# Swaps in a nanobody against a DUF433 domain-containing protein

Target, a DUF433 domain-containing protein from Candidatus Woesearchaeota archaeon: MQQKIKQFKRITINPRIMVGKPVIKGTRIPVYVVLNMLGEGCDYNEIMKTYPDIKKEDILESLKFAAQFTNFEEIAV

Starting nanobody, numbered sequentially along the chain: QVQLQESGGGLVQPGGSLRLSCSASGSISSINFMGWYRQALGKQRELVANISSAGFPAYIDSVKGRFTISRDNAKNMVYLQMNSLKPEDTAVYFCNAARYDLEDDDLLGEYWGQGTQVTVSS

Computed backbone of the complex, before any changes:
Amino acid sequence: MQQKIKQFKRITINPRIMVGKPVIKGTRIPVYVVLNMLGEGCDYNEIMKTYPDIKKEDILESLKFAAQFTNFEEIAV
Amino acid sequence: QVQLQESGGGLVQPGGSLRLSCSASGSISSINFMGWYRQALGKQRELVANISSAGFPAYIDSVKGRFTISRDNAKNMVYLQMNSLKPEDTAVYFCNAARYDLEDDDLLGEYWGQGTQVTVSS
Repeated sequence: MQQKIKQFKRITINPRIMVGKPVIKGTRIPVYVVLNMLGEGCDYNEIMKTYPDIKKEDILESLKFAAQFTNFEEIAV
Repeated sequence: QVQLQESGGGLVQPGGSLRLSCSASGSISSINFMGWYRQALGKQRELVANISSAGFPAYIDSVKGRFTISRDNAKNMVYLQMNSLKPEDTAVYFCNAARYDLEDDDLLGEYWGQGTQVTVSS
């Protein structure tokens, strides 16, 4: 079974890049950085000001990626 | 066109610490990832830690909480602080610099240092 990551157009996973951690495509920014900023209370505009190469769509796809990952055990029966 | 030079290896007792340094020179503006690999005797070279040009680190599970990768862009230096060293950390440590195409992950350039020996033994 191919990884579900290939269904996320804006996210890349490569074992040689960030030890295989998901990275926002077209940038050097890991998905976890964006998710941590959101968890600390940053809004989308603050994130994009800090990392100008990140678009709002990248942030939204990072959230969808995290949500799908946390749901795997409910559907992997 | 990128030259990497490691330093800081040596012999330490278990529980000890070492700080590895990697000096980068040459055409480094296009490098988007730097990291440390290690190769133990009779083993394949393995990735230990990565750091992006923006300064975000990642580690393999066996070194998390013990090793810290950092970079100093002004000096073109990358460091690996290794604490709580174990005999299994014994290896030649190599600095690595890579340029990936950010859209399709093609490896466009990769450079290696000569390696520095780390030996952890009682």

All structures and binding effects here came from computation, not measurement.

## Trial 1: N50S/F56V

Binding with N50S/F56V was predicted to worsen. Both swaps shortened CDR2 side chains, but neither design could be placed reliably on the target, so contacts offered no explanation. The starting nanobody remained the template, the best design so far and the basis for the next trial.

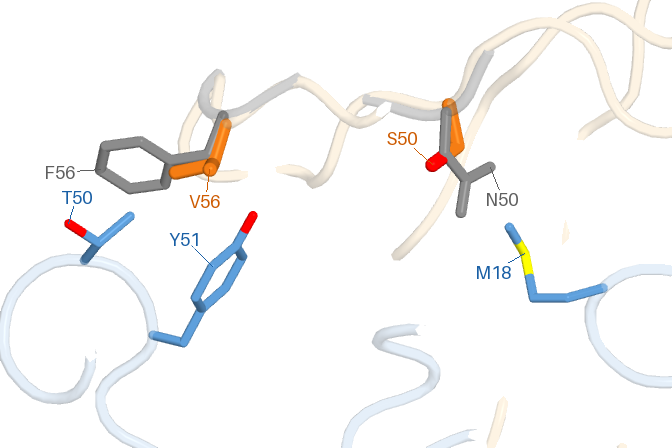
N50S/F56V near target M18, T50 and Y51, with the old binder laid onto the new pose, old side chains in gray, new ones in orange and target residues in blue. In every panel, a dashed line is a polar contact in that particular model; the description keeps to bonds found in a majority of the models.

## Trial 2: F33Y

Predicted binding of the target after F33Y improved. A credible pose emerged, with this CDR1 tyrosine against target I17 and M18. Tyrosine kept an aromatic ring suited to those hydrophobic neighbors, although the contacts did not reveal what its hydroxyl added. This variant became the template.

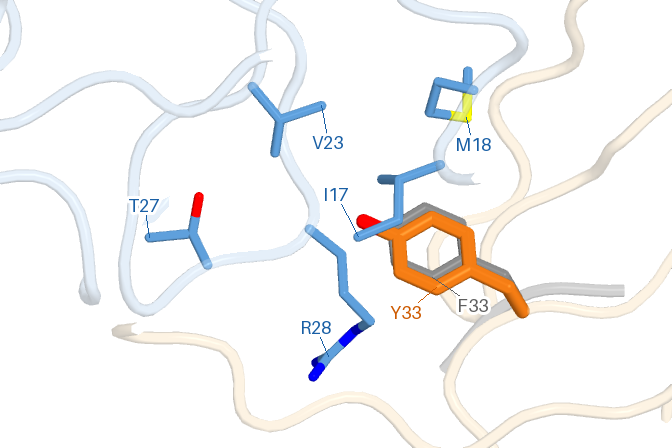
F33Y with target I17, M18, V23, T27 and R28.

## Trial 3: S53W

The S53W variant's modelled binding fell far below the template's. The CDR2 serine had hydrogen-bonded to target R28, and with tryptophan the pose became uncertain. Losing the small hydroxyl-bearing side chain probably cost that bond, and the swap was dropped.

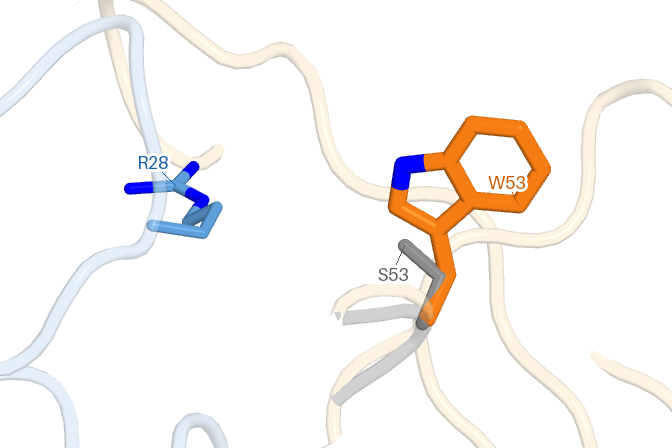
S53W with target R28.

## Trial 4: Y100F/L107P

Predicted affinity for the Y100F/L107P variant went down sharply. In CDR3, Y100 had hydrogen-bonded to target R16 and rested against I17, while L107 only grazed R16. No dependable pose remained. Either the missing hydroxyl or a proline constraining the loop could have been responsible.

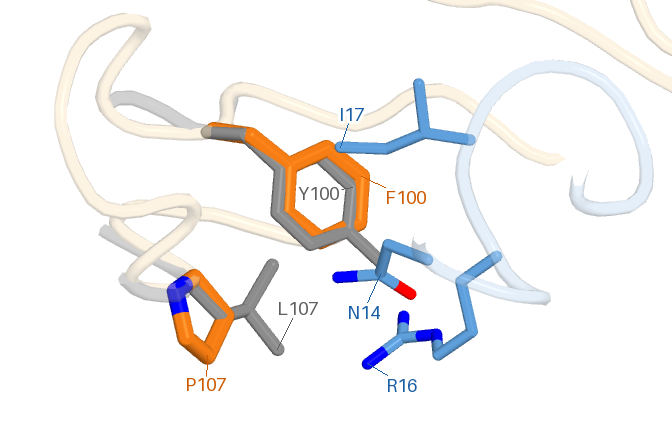
Y100F/L107P with target N14, R16 and I17.

## Trial 5: A54D/E103D

Binding with A54D/E103D was predicted to improve. In CDR2, A54 had only brushed target R28 and I29, whereas D54 formed a salt bridge with R28. CDR3 residue 103 stayed at the fringe of target K25 and G26.

Elsewhere, binder Y33 reached R28, the backbone of P57 hydrogen-bonded to target Y32, and A58 lost contact with target K21. The new charge pair was the likeliest benefit, though this trial did not isolate it. Both swaps entered the template.

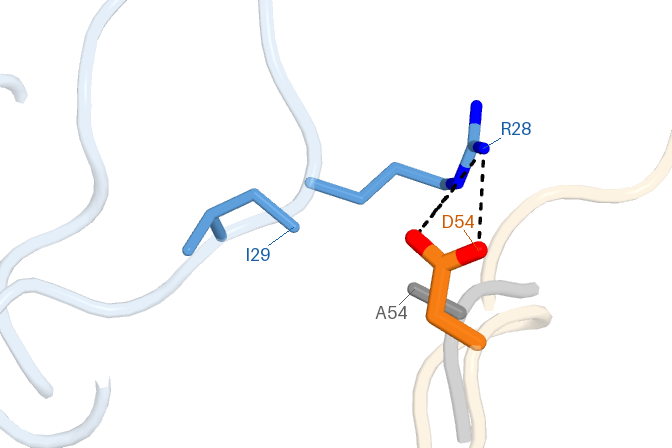
A54D with target R28 and I29.

## Trial 6: A58Y/Y100D

Computed binding after A58Y/Y100D deteriorated greatly, and the binder's placement became unclear. A58 in CDR2 had nestled against target M18 and V19, and Y100 against I17. Tyrosine may have crowded the first site, or aspartate may have suited the hydrophobic second site poorly.

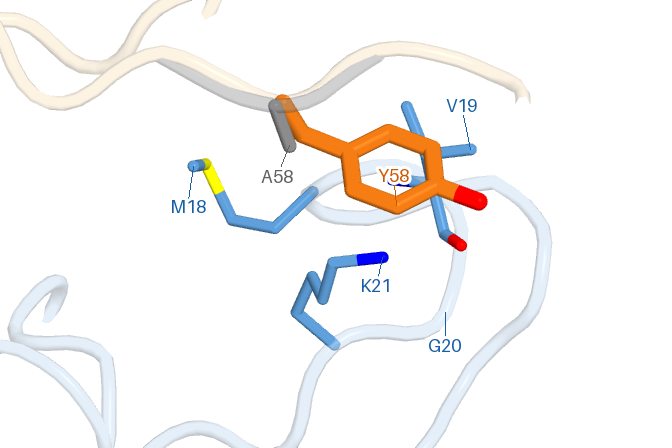
A58Y with target M18, V19, G20 and K21, the variant laid onto the earlier design's pose.

## Trial 7: Y33D/Y100S

The Y33D/Y100S variant was predicted to underperform the template by a wide margin. Binder D33 formed a salt bridge with target R28 but gave up tyrosine's contacts with I17 and M18. S100 also left I17 and only skimmed R28.

Despite some new packing elsewhere, binder S53 and D54 lost their bonds to R28. The added salt bridge apparently could not repay those losses and the uncovered hydrophobic surface.

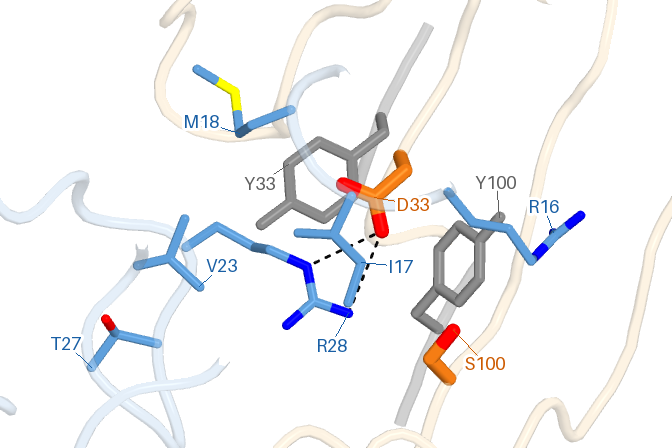
Y33D/Y100S with target R16, I17, M18 and R28 among the residues drawn.

## Trial 8: Y33G/D105M

Predicted affinity for the Y33G/D105M variant dropped steeply, and no trustworthy pose was found. Glycine removed the ring that had spanned target I17, M18 and R28, while methionine replaced a CDR3 aspartate lying against I17. A gap at binder position 33 was a plausible cause, but the effects could not be separated.

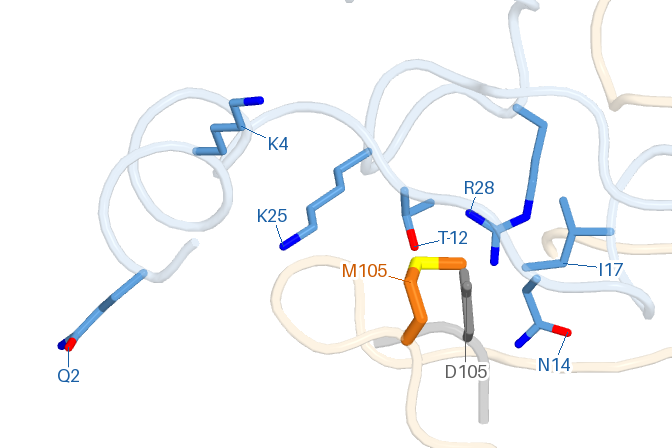
D105M with target T12, N14, I17, K25 and R28 among the residues drawn.

## Trial 9: Y33I/Y59F

Binding with Y33I/Y59F was predicted to worsen. Binder I33 still met target I17, M18 and R28, while F59 in CDR2 kept a faint contact with V19 and lost one with K21.

Binder D105 gained a salt bridge with R28 and N50 a hydrogen bond to the R16 backbone, but S53 and D54 lost their bonds to R28. A branched side chain may have supported this arginine differently from a flat ring, although Y59F could also have contributed.

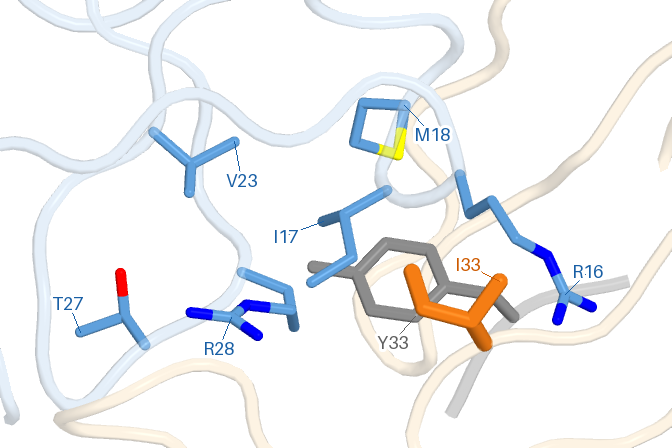
Y33I with target I17, M18 and R28 among the residues drawn.

## Trial 10: N50D

Modelled binding of the target after N50D improved. Like asparagine, the CDR2 aspartate lay against target M18 and hydrogen-bonded to its backbone, so the contacts alone did not explain the gain. A negative charge of nearly the same shape may have strengthened that bond or complemented this basic face of the target. D50 joined the template.

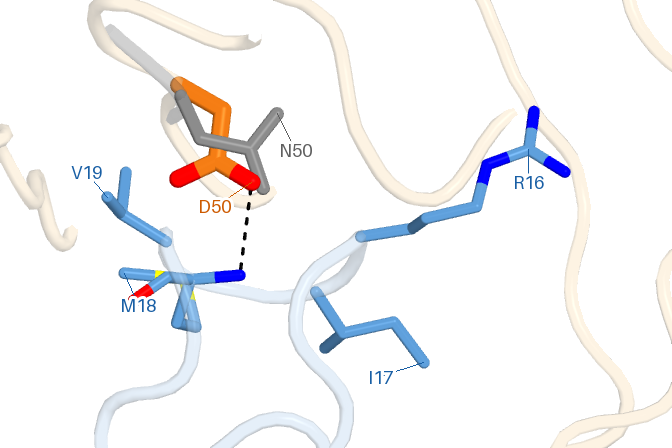
N50D with target R16, I17, M18 and V19.

## Trial 11: D103E

The D103E variant's predicted binding paralleled the template's. Either acid made only glancing contact with target K25 and G26. This reversal suggested that A54D had supplied most of the gain in trial 5. The template kept D103.

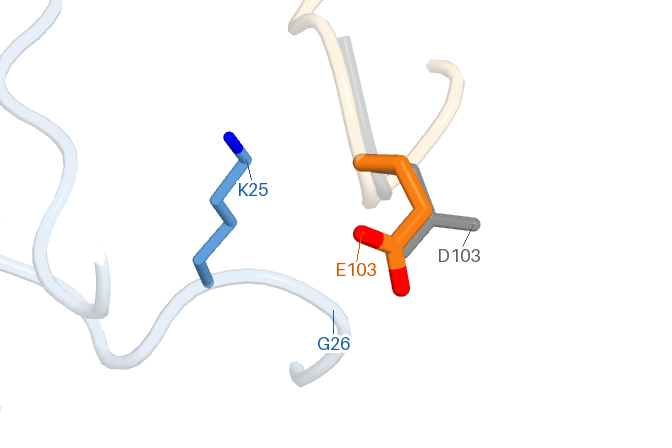
D103E with target K25 and G26.

## Trial 12: S53W/D105P

Predicted affinity for the S53W/D105P variant went down. Binder W53 leaned on target R28 in place of serine's hydrogen bond. P105 left target I17, touched T12 and made a backbone hydrogen bond to N14. Tryptophan could thus be accommodated in this setting, but the new contacts seemingly did not make up for the old ones.

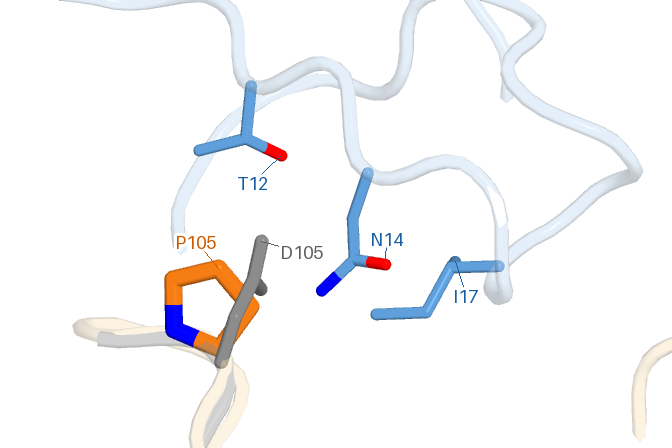
D105P with target T12, N14 and I17.

## Trial 13: A58Q/E110I

Binding with A58Q/E110I was predicted to worsen severely, leaving the pose unresolved. Glutamine put a longer, polar side chain where alanine had fitted against target M18 and V19. Isoleucine removed the CDR3 charge that had paired with target R16. Either swap could have caused the decline.

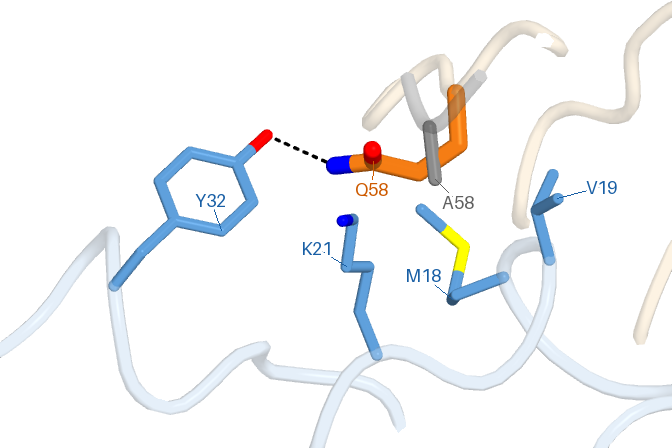
A58Q with target M18, V19, K21 and Y32.

## Trial 14: P57M/D105F

Computed binding after P57M/D105F deteriorated greatly. In CDR2, M57 preserved the backbone hydrogen bond to target Y32. F105 extended aspartate's contact with target I17 to T12 and K25, and binder S52, D54 and A58 gained packing too. These additions did not explain the decline, which may have reflected the loss of proline's rigidity or aspartate's charge.

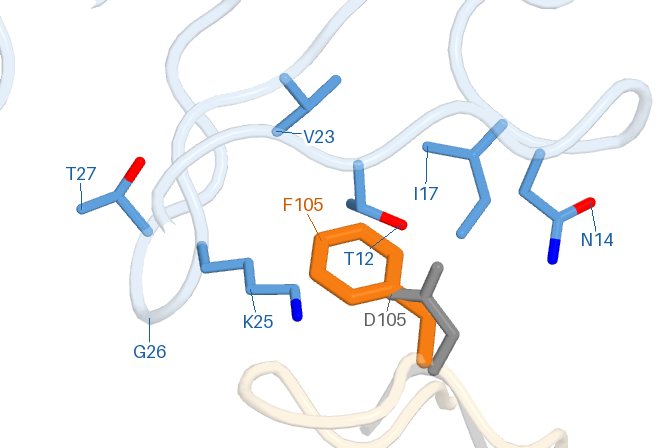
D105F with target T12, I17 and K25 among the residues drawn.

## Trial 15: D50K/F56W

The D50K/F56W variant's modelled binding lagged far behind the template's, with no reliable placement. Lysine reversed the charge of the binder residue bonded to the target M18 backbone. Tryptophan enlarged a ring that had sat among target I29, P30, V33 and Y51. Charge repulsion and crowding were both possible causes.

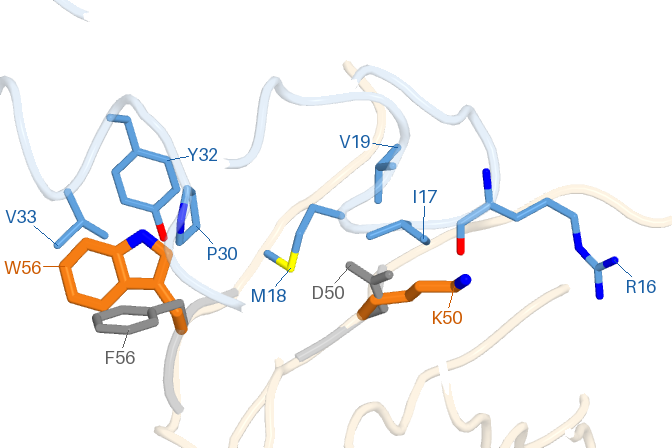
D50K/F56W with target M18, P30 and V33 among the residues drawn, the variant laid onto the earlier design's pose.

## Trial 16: D50E

Predicted affinity for the D50E variant went down. Glutamate kept the hydrogen bond to the target M18 backbone but no longer fitted snugly against that residue. Binder D105 gained a hydrogen bond to target T12, while binder K64 came near the like-charged target K21. Since the charge at position 50 was unchanged, side-chain length appeared to matter.

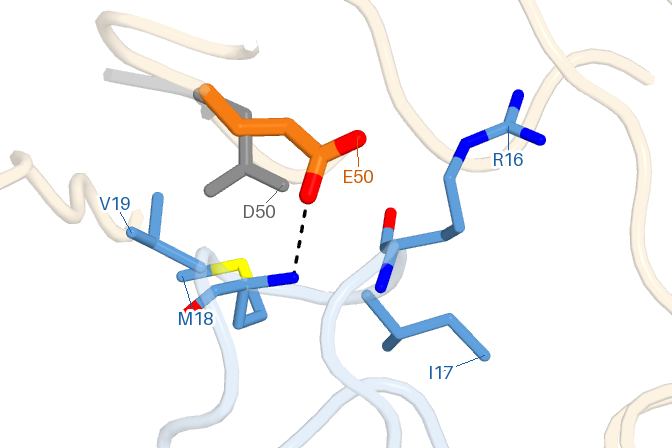
D50E with target R16, I17, M18 and V19.

## Trial 17: N32D/Y59I

Binding with N32D/Y59I was predicted to improve. In CDR1, D32 retained asparagine's contact with target R28 and added a salt bridge. I59, like tyrosine, only brushed target V19 and K21, while neighboring A58 regained contact with K21. The extra acid beside R28 was a plausible source of the gain, though neither swap was tested alone. Both were carried into the template.

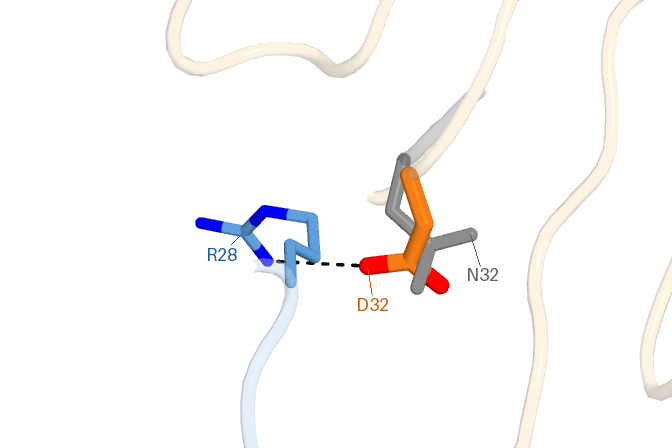
N32D with target R28.

## Trial 18: L102S

Modelled binding of the target after L102S deteriorated greatly. This CDR3 leucine had lain along target G26, T27 and R28, with a hydrogen bond between its backbone and that of G26. Serine kept only the packing against G26.

Binder D105 also shifted from target I17 to T12, and P57 lost its bond to target Y32. Leucine's bulk probably held the loop in position.

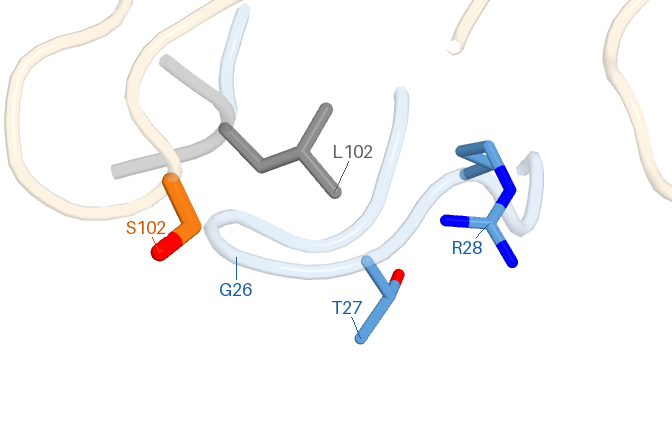
L102S with target G26, T27 and R28.

## Trial 19: D50L

The D50L variant was predicted to underperform the template. Leucine touched target I17, M18 and V19 but could not make aspartate's hydrogen bond to the M18 backbone. Binder Y100 gained a bond to the target R16 backbone, while L47 lost contact with R16 and P57 its bond to Y32. Broader hydrophobic contact seemed a poor substitute for a short polar partner.

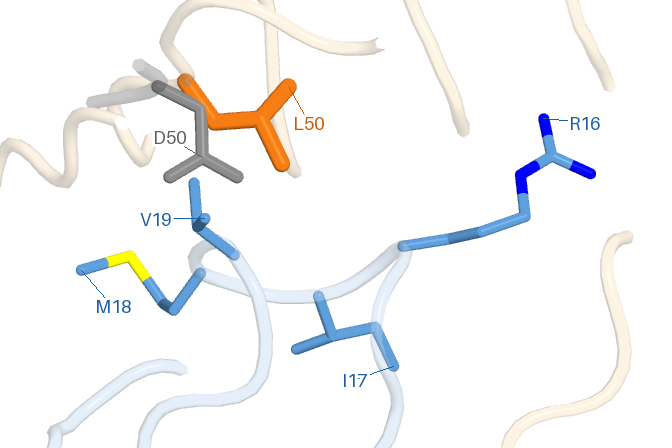
D50L with target R16, I17, M18 and V19.

## What the predictions favor against this target

The best design came from trial 17 and carried N32D/F33Y/N50D/A54D/Y59I/E103D. It had a confidently modelled interface and far better predicted binding than the starting nanobody.

Final sequence: QVQLQESGGGLVQPGGSLRLSCSASGSISSIDYMGWYRQALGKQRELVADISSDGFPAIIDSVKGRFTISRDNAKNMVYLQMNSLKPEDTAVYFCNAARYDLDDDDLLGEYWGQGTQVTVSS

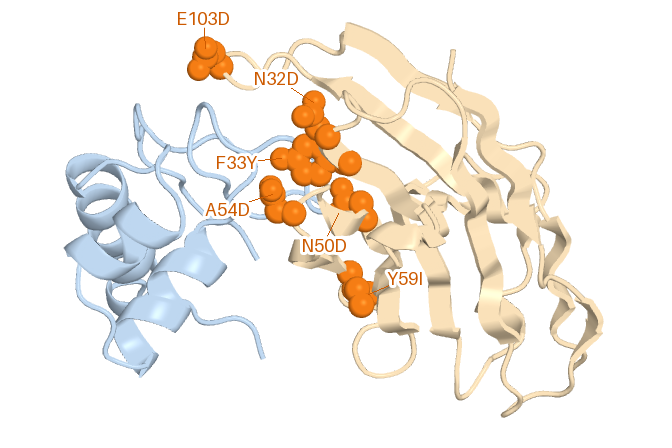
The whole final complex, with the target in pale blue, the binder in pale orange and side chains that differ from the start as orange spheres.

The predictions favored acidic and small polar partners for the target's arginines. Target R28 formed salt bridges with binder D32 and D54 and a hydrogen bond with S53. Target R16 paired with binder E110 and hydrogen-bonded to framework Y37. At binder position 50, the short aspartate was the preferred partner for the target M18 backbone.

Around these polar contacts, the models favored well-fitted hydrophobic side chains. Binder Y33 covered target I17, M18 and R28, with Y100 and D105 also against I17. L102 lay along target G26 to R28, and F56 sat among I29, P30, V33 and Y51, next to P57's backbone bond to target Y32. The small A58 and framework L47 and I60 surrounded target V19. Binder position 103 accepted either acid.

Single swaps argued against lengthening D50 or making it hydrophobic, putting tryptophan at 53, and shrinking L102 to serine. Paired swaps suggested, less firmly, avoiding the loss of the tyrosines at 33 and 100, bulk at 58, and changes to F56, P57, D105 or E110. Extra contacts did not raise predicted affinity when they came at the expense of the bonds to target R28 or the M18 backbone.